An aspartate near the end of a helix is the landmark of this site, and the starting nanobody wraps CDR2 around it with hydrogen bonds. The target is an anti-anti-sigma regulatory factor from Sphingomonadaceae. All structures here are computed, so every effect on binding is a prediction rather than a measurement.

Target sequence: MTLLPNLSDVPATAIETIMLPVNGTTVTAEELKVRLVLAADLGGEMIIDASQVESVGQAMVQLLLAGRAEAQANDHPFTIINASPAFRARIEALGLAGPLGLVTEEETKS

Starting nanobody: QVQLQESGGGLVQAGGSLRLSCAASERIFSRYAMGWFRQAPGREREFLAQISRSGRYTYYAESVKDRTTISRDNAKNTVYLEMNNLNADDTGIYFCAASRGAPTSSVENYKYWGQGTQVTVSS

A model of the two together, with the target as the first chain:
Amino acid sequence: MTLLPNLSDVPATAIETIMLPVNGTTVTAEELKVRLVLAADLGGEMIIDASQVESVGQAMVQLLLAGRAEAQANDHPFTIINASPAFRARIEALGLAGPLGLVTEEETKS
Amino acid sequence: QVQLQESGGGLVQAGGSLRLSCAASERIFSRYAMGWFRQAPGREREFLAQISRSGRYTYYAESVKDRTTISRDNAKNTVYLEMNNLNADDTGIYFCAASRGAPTSSVENYKYWGQGTQVTVSS
Repeated sequence: MTLLPNLSDVPATAIETIMLPVNGTTVTAEELKVRLVLAADLGGEMIIDASQVESVGQAMVQLLLAGRAEAQANDHPFTIINASPAFRARIEALGLAGPLGLVTEEETKS
Repeated sequence: QVQLQESGGGLVQAGGSLRLSCAASERIFSRYAMGWFRQAPGREREFLAQISRSGRYTYYAESVKDRTTISRDNAKNTVYLEMNNLNADDTGIYFCAASRGAPTSSVENYKYWGQGTQVTVSS
């Protein structure tokens, strides 16, 4: 994606890949929500990097599900990349790998 | 079927203003950020401005930011471009477009395009 210089008051963090925090706390969930709402307003691709995640809280799961649903409803791409072993294990245990798009096409056909 | 339609082009005097409208289908308008481009004869299509889905955030190309305003009316499914203090270099075809994301000069990142409206600036 080639971005033009931003001349308005859009925060730079809303344009970048969204890094999930090491631990999903209430505070980090609020920050994630702000970033997801902004990405949805900009009409952009949501790229979520889960590489640093060590624990996944319920609030984080609900926000990711809501973000993907919003993206799908509006024809926006939503991708989780670099899922850590802890993130993948938790999401798979919840049966949410498919709903969040974590599996490859060759491993699971939908 | 036409999904984006520009209007408001034509002949304008140097020093004057242009006021363009772009009507969109509700399906496109509610889902996409909206932008404006222009293309002068013999040149590549140039990004001018983009506005977010809610209208809360706007972006302008540096070359036109001091004299350009983009706005949207979500109740009318219409995006507007106003540009003041026109000169001959502003002559060209003006296009509205539905963005796949943040503003970019890459036209392939825009999913839907209008047919364009001609603006000609006379001395």

Numbering is sequential along each chain, with no antibody scheme, and residues belong to the binder unless marked as the target's. The landmark is target Asp41, held by Ser52, Arg53 and Ser54. Nearby, Tyr57 and Tyr59 cover a hydrophobic patch formed by target Val10, Leu38 and Leu42. Each trial edits the current lead, which at first is the starting nanobody.

Trial 1 makes p.Ser99Arg/p.Gly101Glu, and predicted affinity falls. Both original CDR3 residues graze the target loop around Gly43. Long, charged side chains may be hard to fit there together, but the variant has no reliable pose to confirm that.

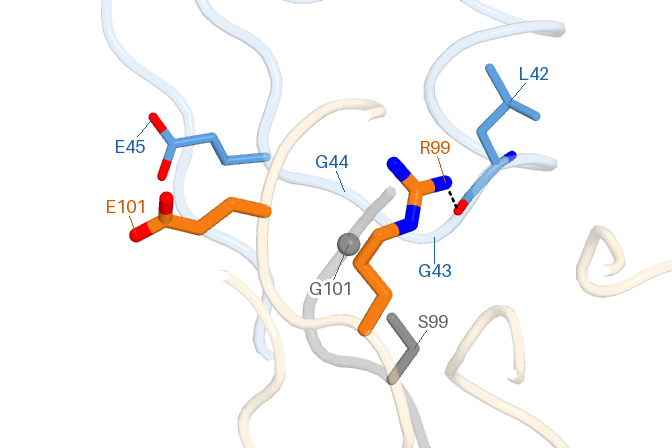
Edits p.Ser99Arg/p.Gly101Glu by target Leu42 to Glu45, with old side chains gray, new ones orange and target residues blue. In every panel, a dashed line is a polar contact in that particular model; a bond that most other predictions lack is treated as absent in the text.

Predicted affinity also falls in trial 2, with p.Arg53Lys/p.Thr104Ala.

Arg53 forms a salt bridge with target Glu70 and hydrogen-bonds to target Asn74 and the Ala40 backbone, while Thr104 in CDR3 only brushes target Thr2. Lysine keeps the charge but probably cannot span these partners as arginine's branched guanidinium group does.

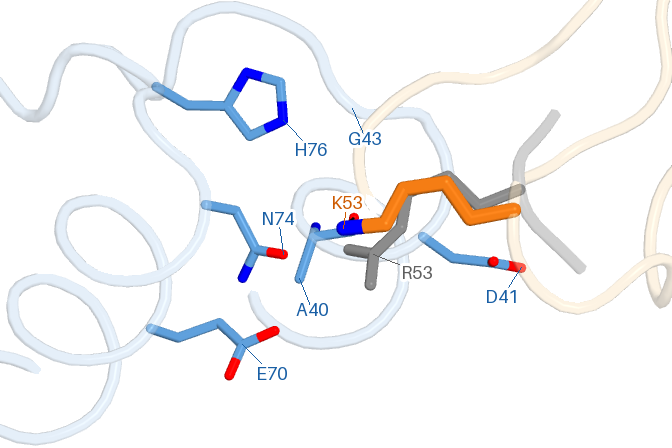
Edit p.Arg53Lys among target Ala40, Asp41, Glu70 and Asn74.

With p.Arg31Leu/p.Pro103Asn in trial 3, predicted affinity falls sharply. Arg31 in CDR1 rests against target Asn74, and its backbone hydrogen-bonds to target His76. Pro103 skims target Leu3 and Leu4. Leucine may suit the polar surface poorly, and losing proline could loosen CDR3.

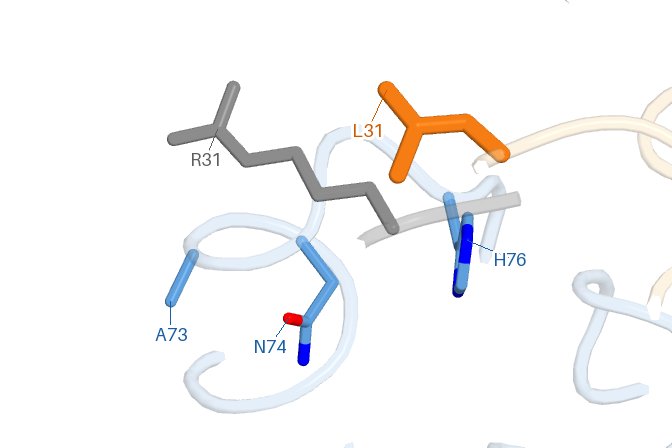
Edit p.Arg31Leu beside target Ala73, Asn74 and His76.

Trial 4, p.Arg56Tyr/p.Lys111Glu, brings a large fall in predicted affinity. Arg56 in CDR2 hardly reaches target Asp41, but Lys111 in CDR3 forms a salt bridge with target Asp75. Swapping that attraction for repulsion is a plausible cause, although both edits remove positive charge near target acids.

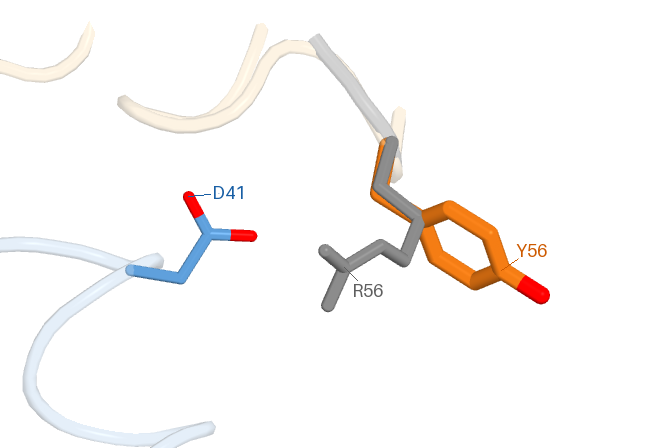
Edit p.Arg56Tyr near target Asp41, overlaid on the current lead's pose.

Trial 5 tests p.Arg31Glu/p.Thr58Val, and predicted affinity falls steeply. The arginine lying against target Asn74 becomes an acid, which target Glu70 and Asp75 may repel. Thr58 in CDR2 bonds to target Ser8 through its backbone, which valine could in principle still do.

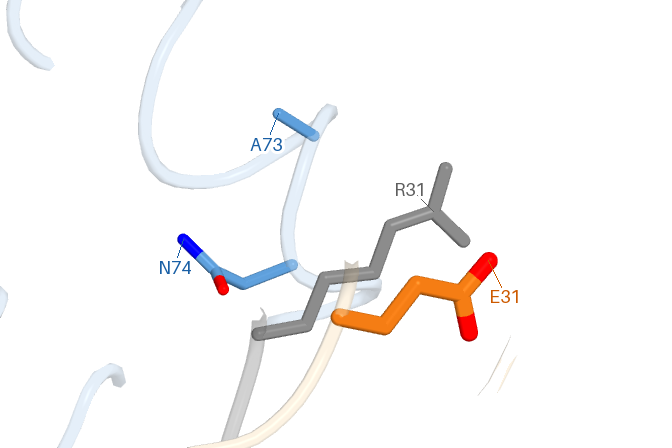
Edit p.Arg31Glu next to target Ala73 and Asn74.

For p.Arg53Tyr/p.Arg56Asn, trial 6, the fall in predicted affinity is large. Tyrosine cannot replace the salt bridge from Arg53 to target Glu70, and asparagine removes a charge near target Asp41. CDR2 likely becomes a poorer match for this acidic surface.

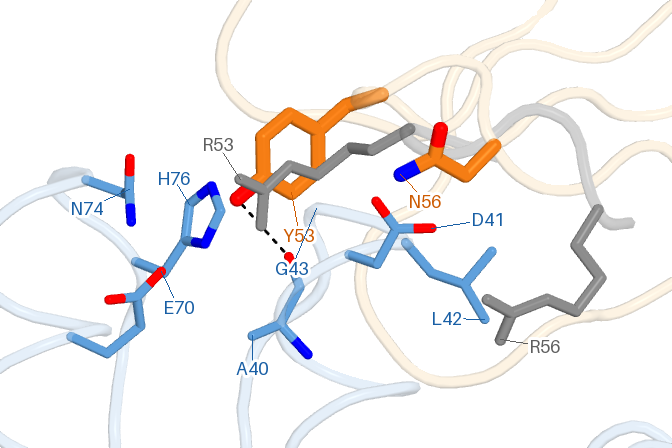
Edits p.Arg53Tyr/p.Arg56Asn with target Asp41, Glu70, Asn74 and His76.

In trial 7, p.Ala33Val/p.Ser52Glu makes predicted affinity fall sharply. Ser52 hydrogen-bonds to target Asp41, so glutamate would set one carboxylate against another in a tight space. Ala33 in CDR1 lightly touches target Leu42, where a branched valine might add crowding.

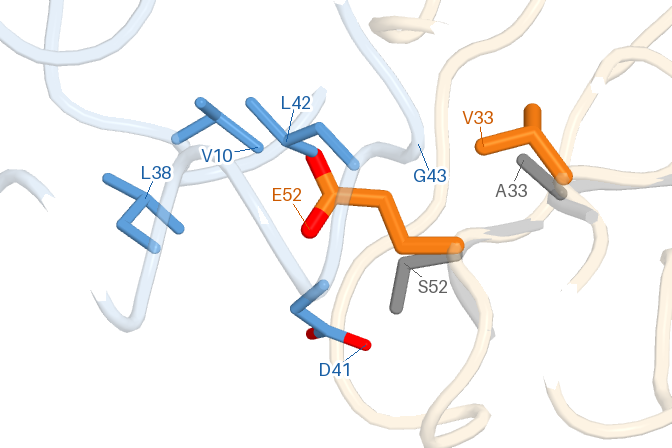
Edits p.Ala33Val/p.Ser52Glu by target Asp41 and Leu42, overlaid on the current lead's pose.

Trial 8 introduces p.Tyr59Glu/p.Arg100Ile, and predicted affinity falls. Tyr59 lies against target Val10 and Leu42, nonpolar partners that should prefer a ring to a carboxylate. Arg100 makes only glancing contact with target Gly43 to Glu45, though its charge may help at a distance.

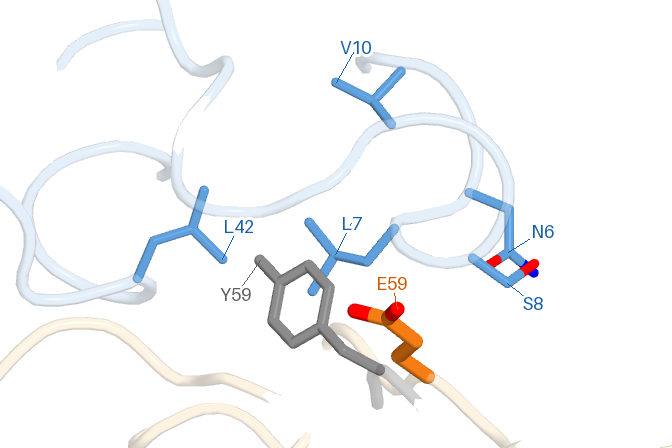
Edit p.Tyr59Glu near target Ser8, Val10 and Leu42.

With p.Arg31Lys/p.Ser99Asn in trial 9, predicted affinity falls. Position 31 stays positive, so arginine's shape against target Asn74 may matter too. However, Ser99, at the fringe of target Gly43, changes as well, and the variant cannot be placed well enough to separate the effects.

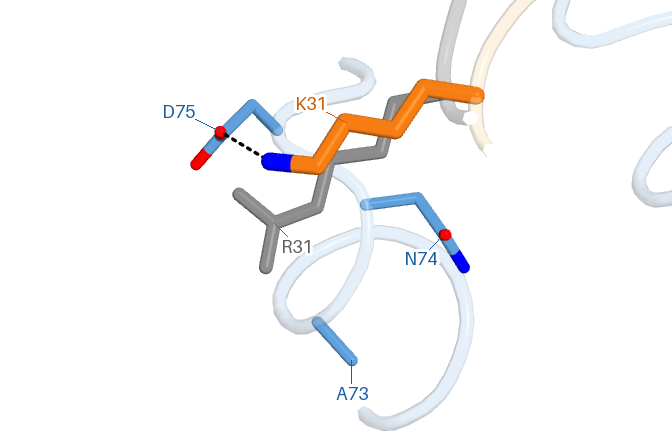
Edit p.Arg31Lys alongside target Ala73, Asn74 and Asp75.

Trial 10 is p.Ser54Gly/p.Arg56Leu, and predicted affinity falls a long way. Ser54 bonds to target Asp41 through both backbone and hydroxyl. Glycine lacks the hydroxyl and may make the loop floppier, while leucine at 56 offers the nearby acid no polar partner.

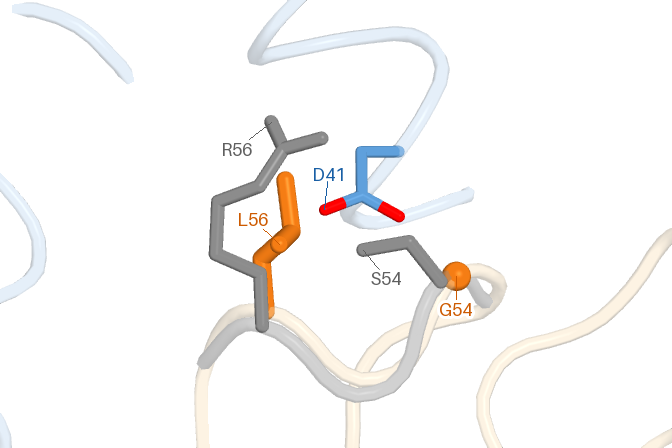
Edits p.Ser54Gly/p.Arg56Leu at target Asp41, overlaid on the current lead's pose.

The pair in trial 11, p.Ala33Asp/p.Arg100Trp, gives a steep fall in predicted affinity. The original residues only skim the target stretch from Leu42 to Glu45, so lost contacts explain little. An acid beside target Leu42, or tryptophan's bulk, could be responsible.

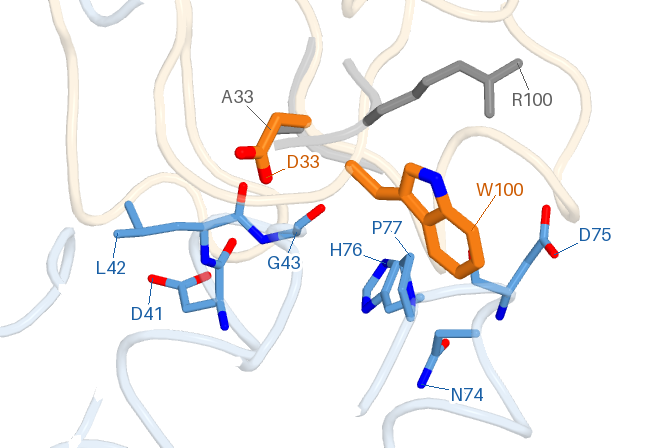
Edits p.Ala33Asp/p.Arg100Trp near target Leu42, Asp75 and Pro77, overlaid on the current lead's pose.

Trial 12 makes p.Ser52Gly/p.Thr58Ile, and predicted affinity falls. Glycine removes the Ser52 hydroxyl that bonds to target Asp41. That seems the likelier cost, since the bond from Thr58 to target Ser8 uses the binder's backbone, but neither edit is tested alone.

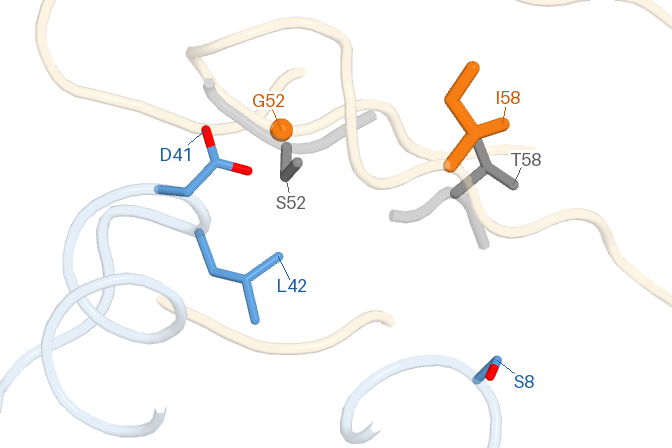
Edits p.Ser52Gly/p.Thr58Ile with target Ser8, Asp41 and Leu42.

After p.Ser54Asn/p.Ser105Ala in trial 13, predicted affinity falls heavily. Ser105 in CDR3 has no stable contact with the target, so suspicion rests on position 54. Asparagine can donate hydrogen bonds, but it may be too long to meet target Asp41 as serine does.

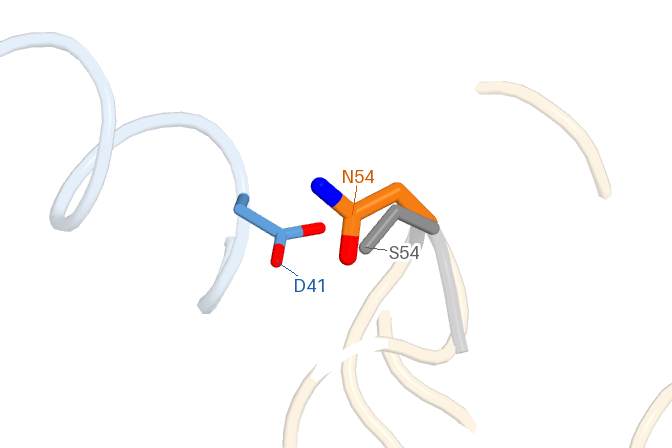
Edit p.Ser54Asn at target Asp41, overlaid on the current lead's pose.

Trial 14 changes CDR1 with p.Arg31Met/p.Tyr32Arg, and predicted affinity falls sharply. Arg31 sits against target Asn74, and Tyr32 just reaches target Asp75. Moving the positive charge along by one residue apparently cannot substitute for that arrangement, though the variant's own contacts are uncertain.

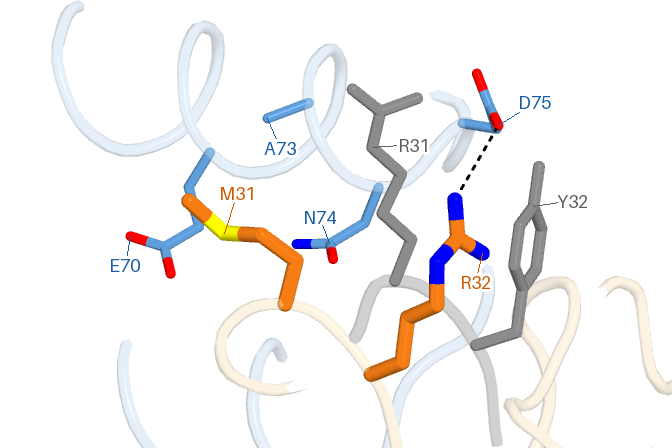
Edits p.Arg31Met/p.Tyr32Arg facing target Glu70, Asn74 and Asp75.

In trial 15, p.Arg53Ser/p.Tyr59Glu produces a large fall in predicted affinity. Serine has neither the reach nor the charge to pair with target Glu70, and glutamate removes the ring covering target Val10 and Leu42. Polar and hydrophobic contacts probably suffer together. The starting nanobody is still the current lead.

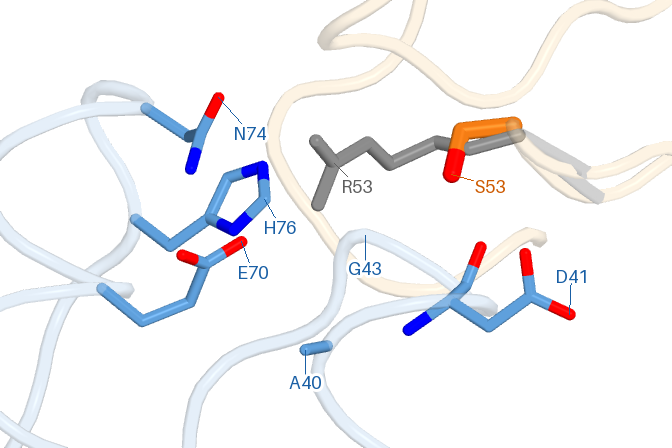
Edit p.Arg53Ser among target Asp41, Glu70 and Asn74, overlaid on the current lead's pose.

Trial 16 tests p.Ser99Arg/p.Ala102Gly, and predicted affinity rises, making this variant the current lead. Ser99 and Ala102 only graze target Gly43 and Leu42, respectively. In their place, Arg99 hydrogen-bonds to the backbone of target Leu42, and the Gly102 backbone bonds to target Glu45.

The whole pose also shifts. Tyr32 settles against target His76 as Arg53 leaves it, and Ser52 and Tyr57 gain packing with target Leu42. Glycine may give CDR3 the freedom to seat the arginine. The same p.Ser99Arg edit appears in trial 1, so the accompanying edit evidently matters, and arginine alone cannot take the credit.

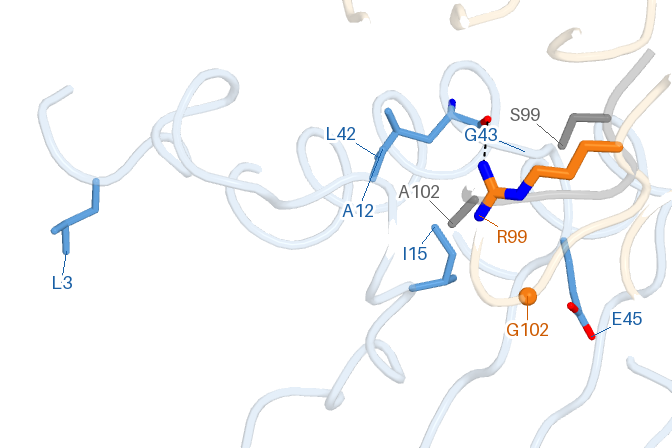
Edits p.Ser99Arg/p.Ala102Gly near target Ile15, Leu42, Gly43 and Glu45.

With p.Pro103Tyr/p.Thr104Tyr in trial 17, predicted affinity rises, and both edits join the current lead. In the shifted pose, Pro103 only brushes target Thr13 and Ile15, whereas Tyr103 packs against them. Thr104 rests on target Ala12 and Thr13, while Tyr104 hydrogen-bonds to the target Ala12 backbone and covers target Thr13 and Ala14.

Broad rings with polar tips plausibly suit this loop, where mostly small side chains leave the backbone accessible. The gain appears to outweigh losing the Arg53 hydrogen bond to target Asn74 and Tyr59's packing on target Thr13.

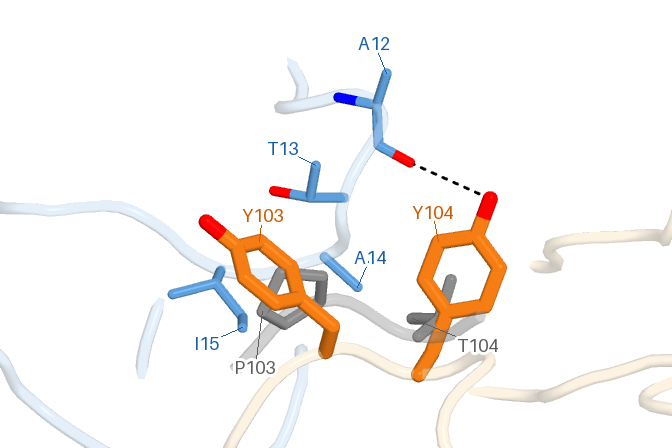
Edits p.Pro103Tyr/p.Thr104Tyr along target Ala12 to Ile15.

Trial 18 adds p.Gly101Glu/p.Ser105Thr, and predicted affinity falls steeply, so neither edit is kept. Gly101 lies just within reach of target Glu45, and Ser105 makes no lasting contact. Glutamate could repel that acid or restrict a turn that needs glycine. This also fits trial 1, although neither variant has a dependable pose.

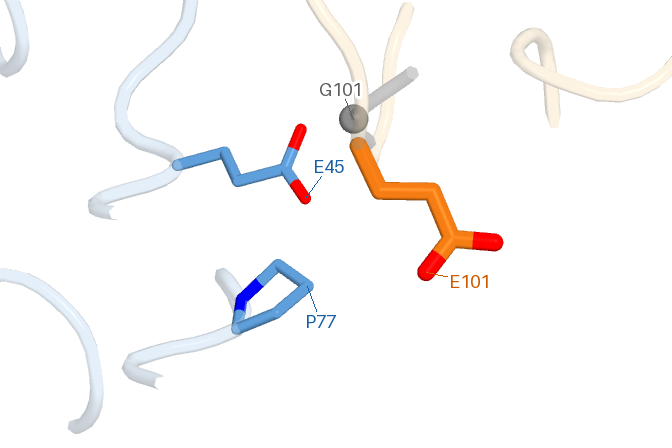
Edit p.Gly101Glu near target Glu45 and Pro77, overlaid on the current lead's pose.

The best design overall comes from trial 17 and carries p.Ser99Arg/p.Ala102Gly/p.Pro103Tyr/p.Thr104Tyr. Its predicted affinity is far above the starting nanobody's, and its interface is modelled with moderate confidence.

Final nanobody: QVQLQESGGGLVQAGGSLRLSCAASERIFSRYAMGWFRQAPGREREFLAQISRSGRYTYYAESVKDRTTISRDNAKNTVYLEMNNLNADDTGIYFCAARRGGYYSSVENYKYWGQGTQVTVSS

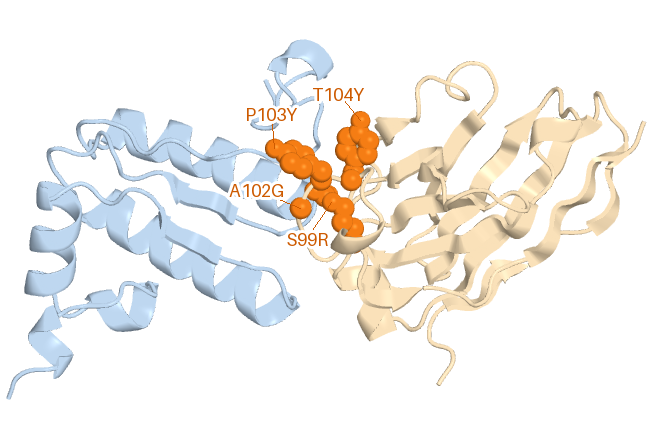
The final complex, with the target pale blue, the binder pale orange and side chains that differ from the start as orange spheres.

For this target, the predictions favor a CDR2 with small hydroxyl side chains at 52 and 54 for target Asp41, and arginine at 53 for target Glu70 and the Ala40 backbone. In the final model, Tyr57 covers the hydrophobic patch of target Leu7, Val10, Leu38 and Leu42, while Tyr59 lies on target Ala12 and Ala14. The target stretch from Asn74 to Pro77 is met by Arg31, Tyr32, Arg100 and Lys111, with Arg100 and Lys111 forming salt bridges to target Asp75.

Elsewhere in CDR3, they favor arginine at 99 together with glycine at 102, and tyrosines at 103 and 104 along target Ala12 to Ile15. They disfavor replacing Arg31 or Arg53, resizing the serines at 52 and 54, and adding acids: every variant with a new aspartate or glutamate loses predicted affinity against this acidic site. Because the edits all come in pairs, each single-position preference remains an inference.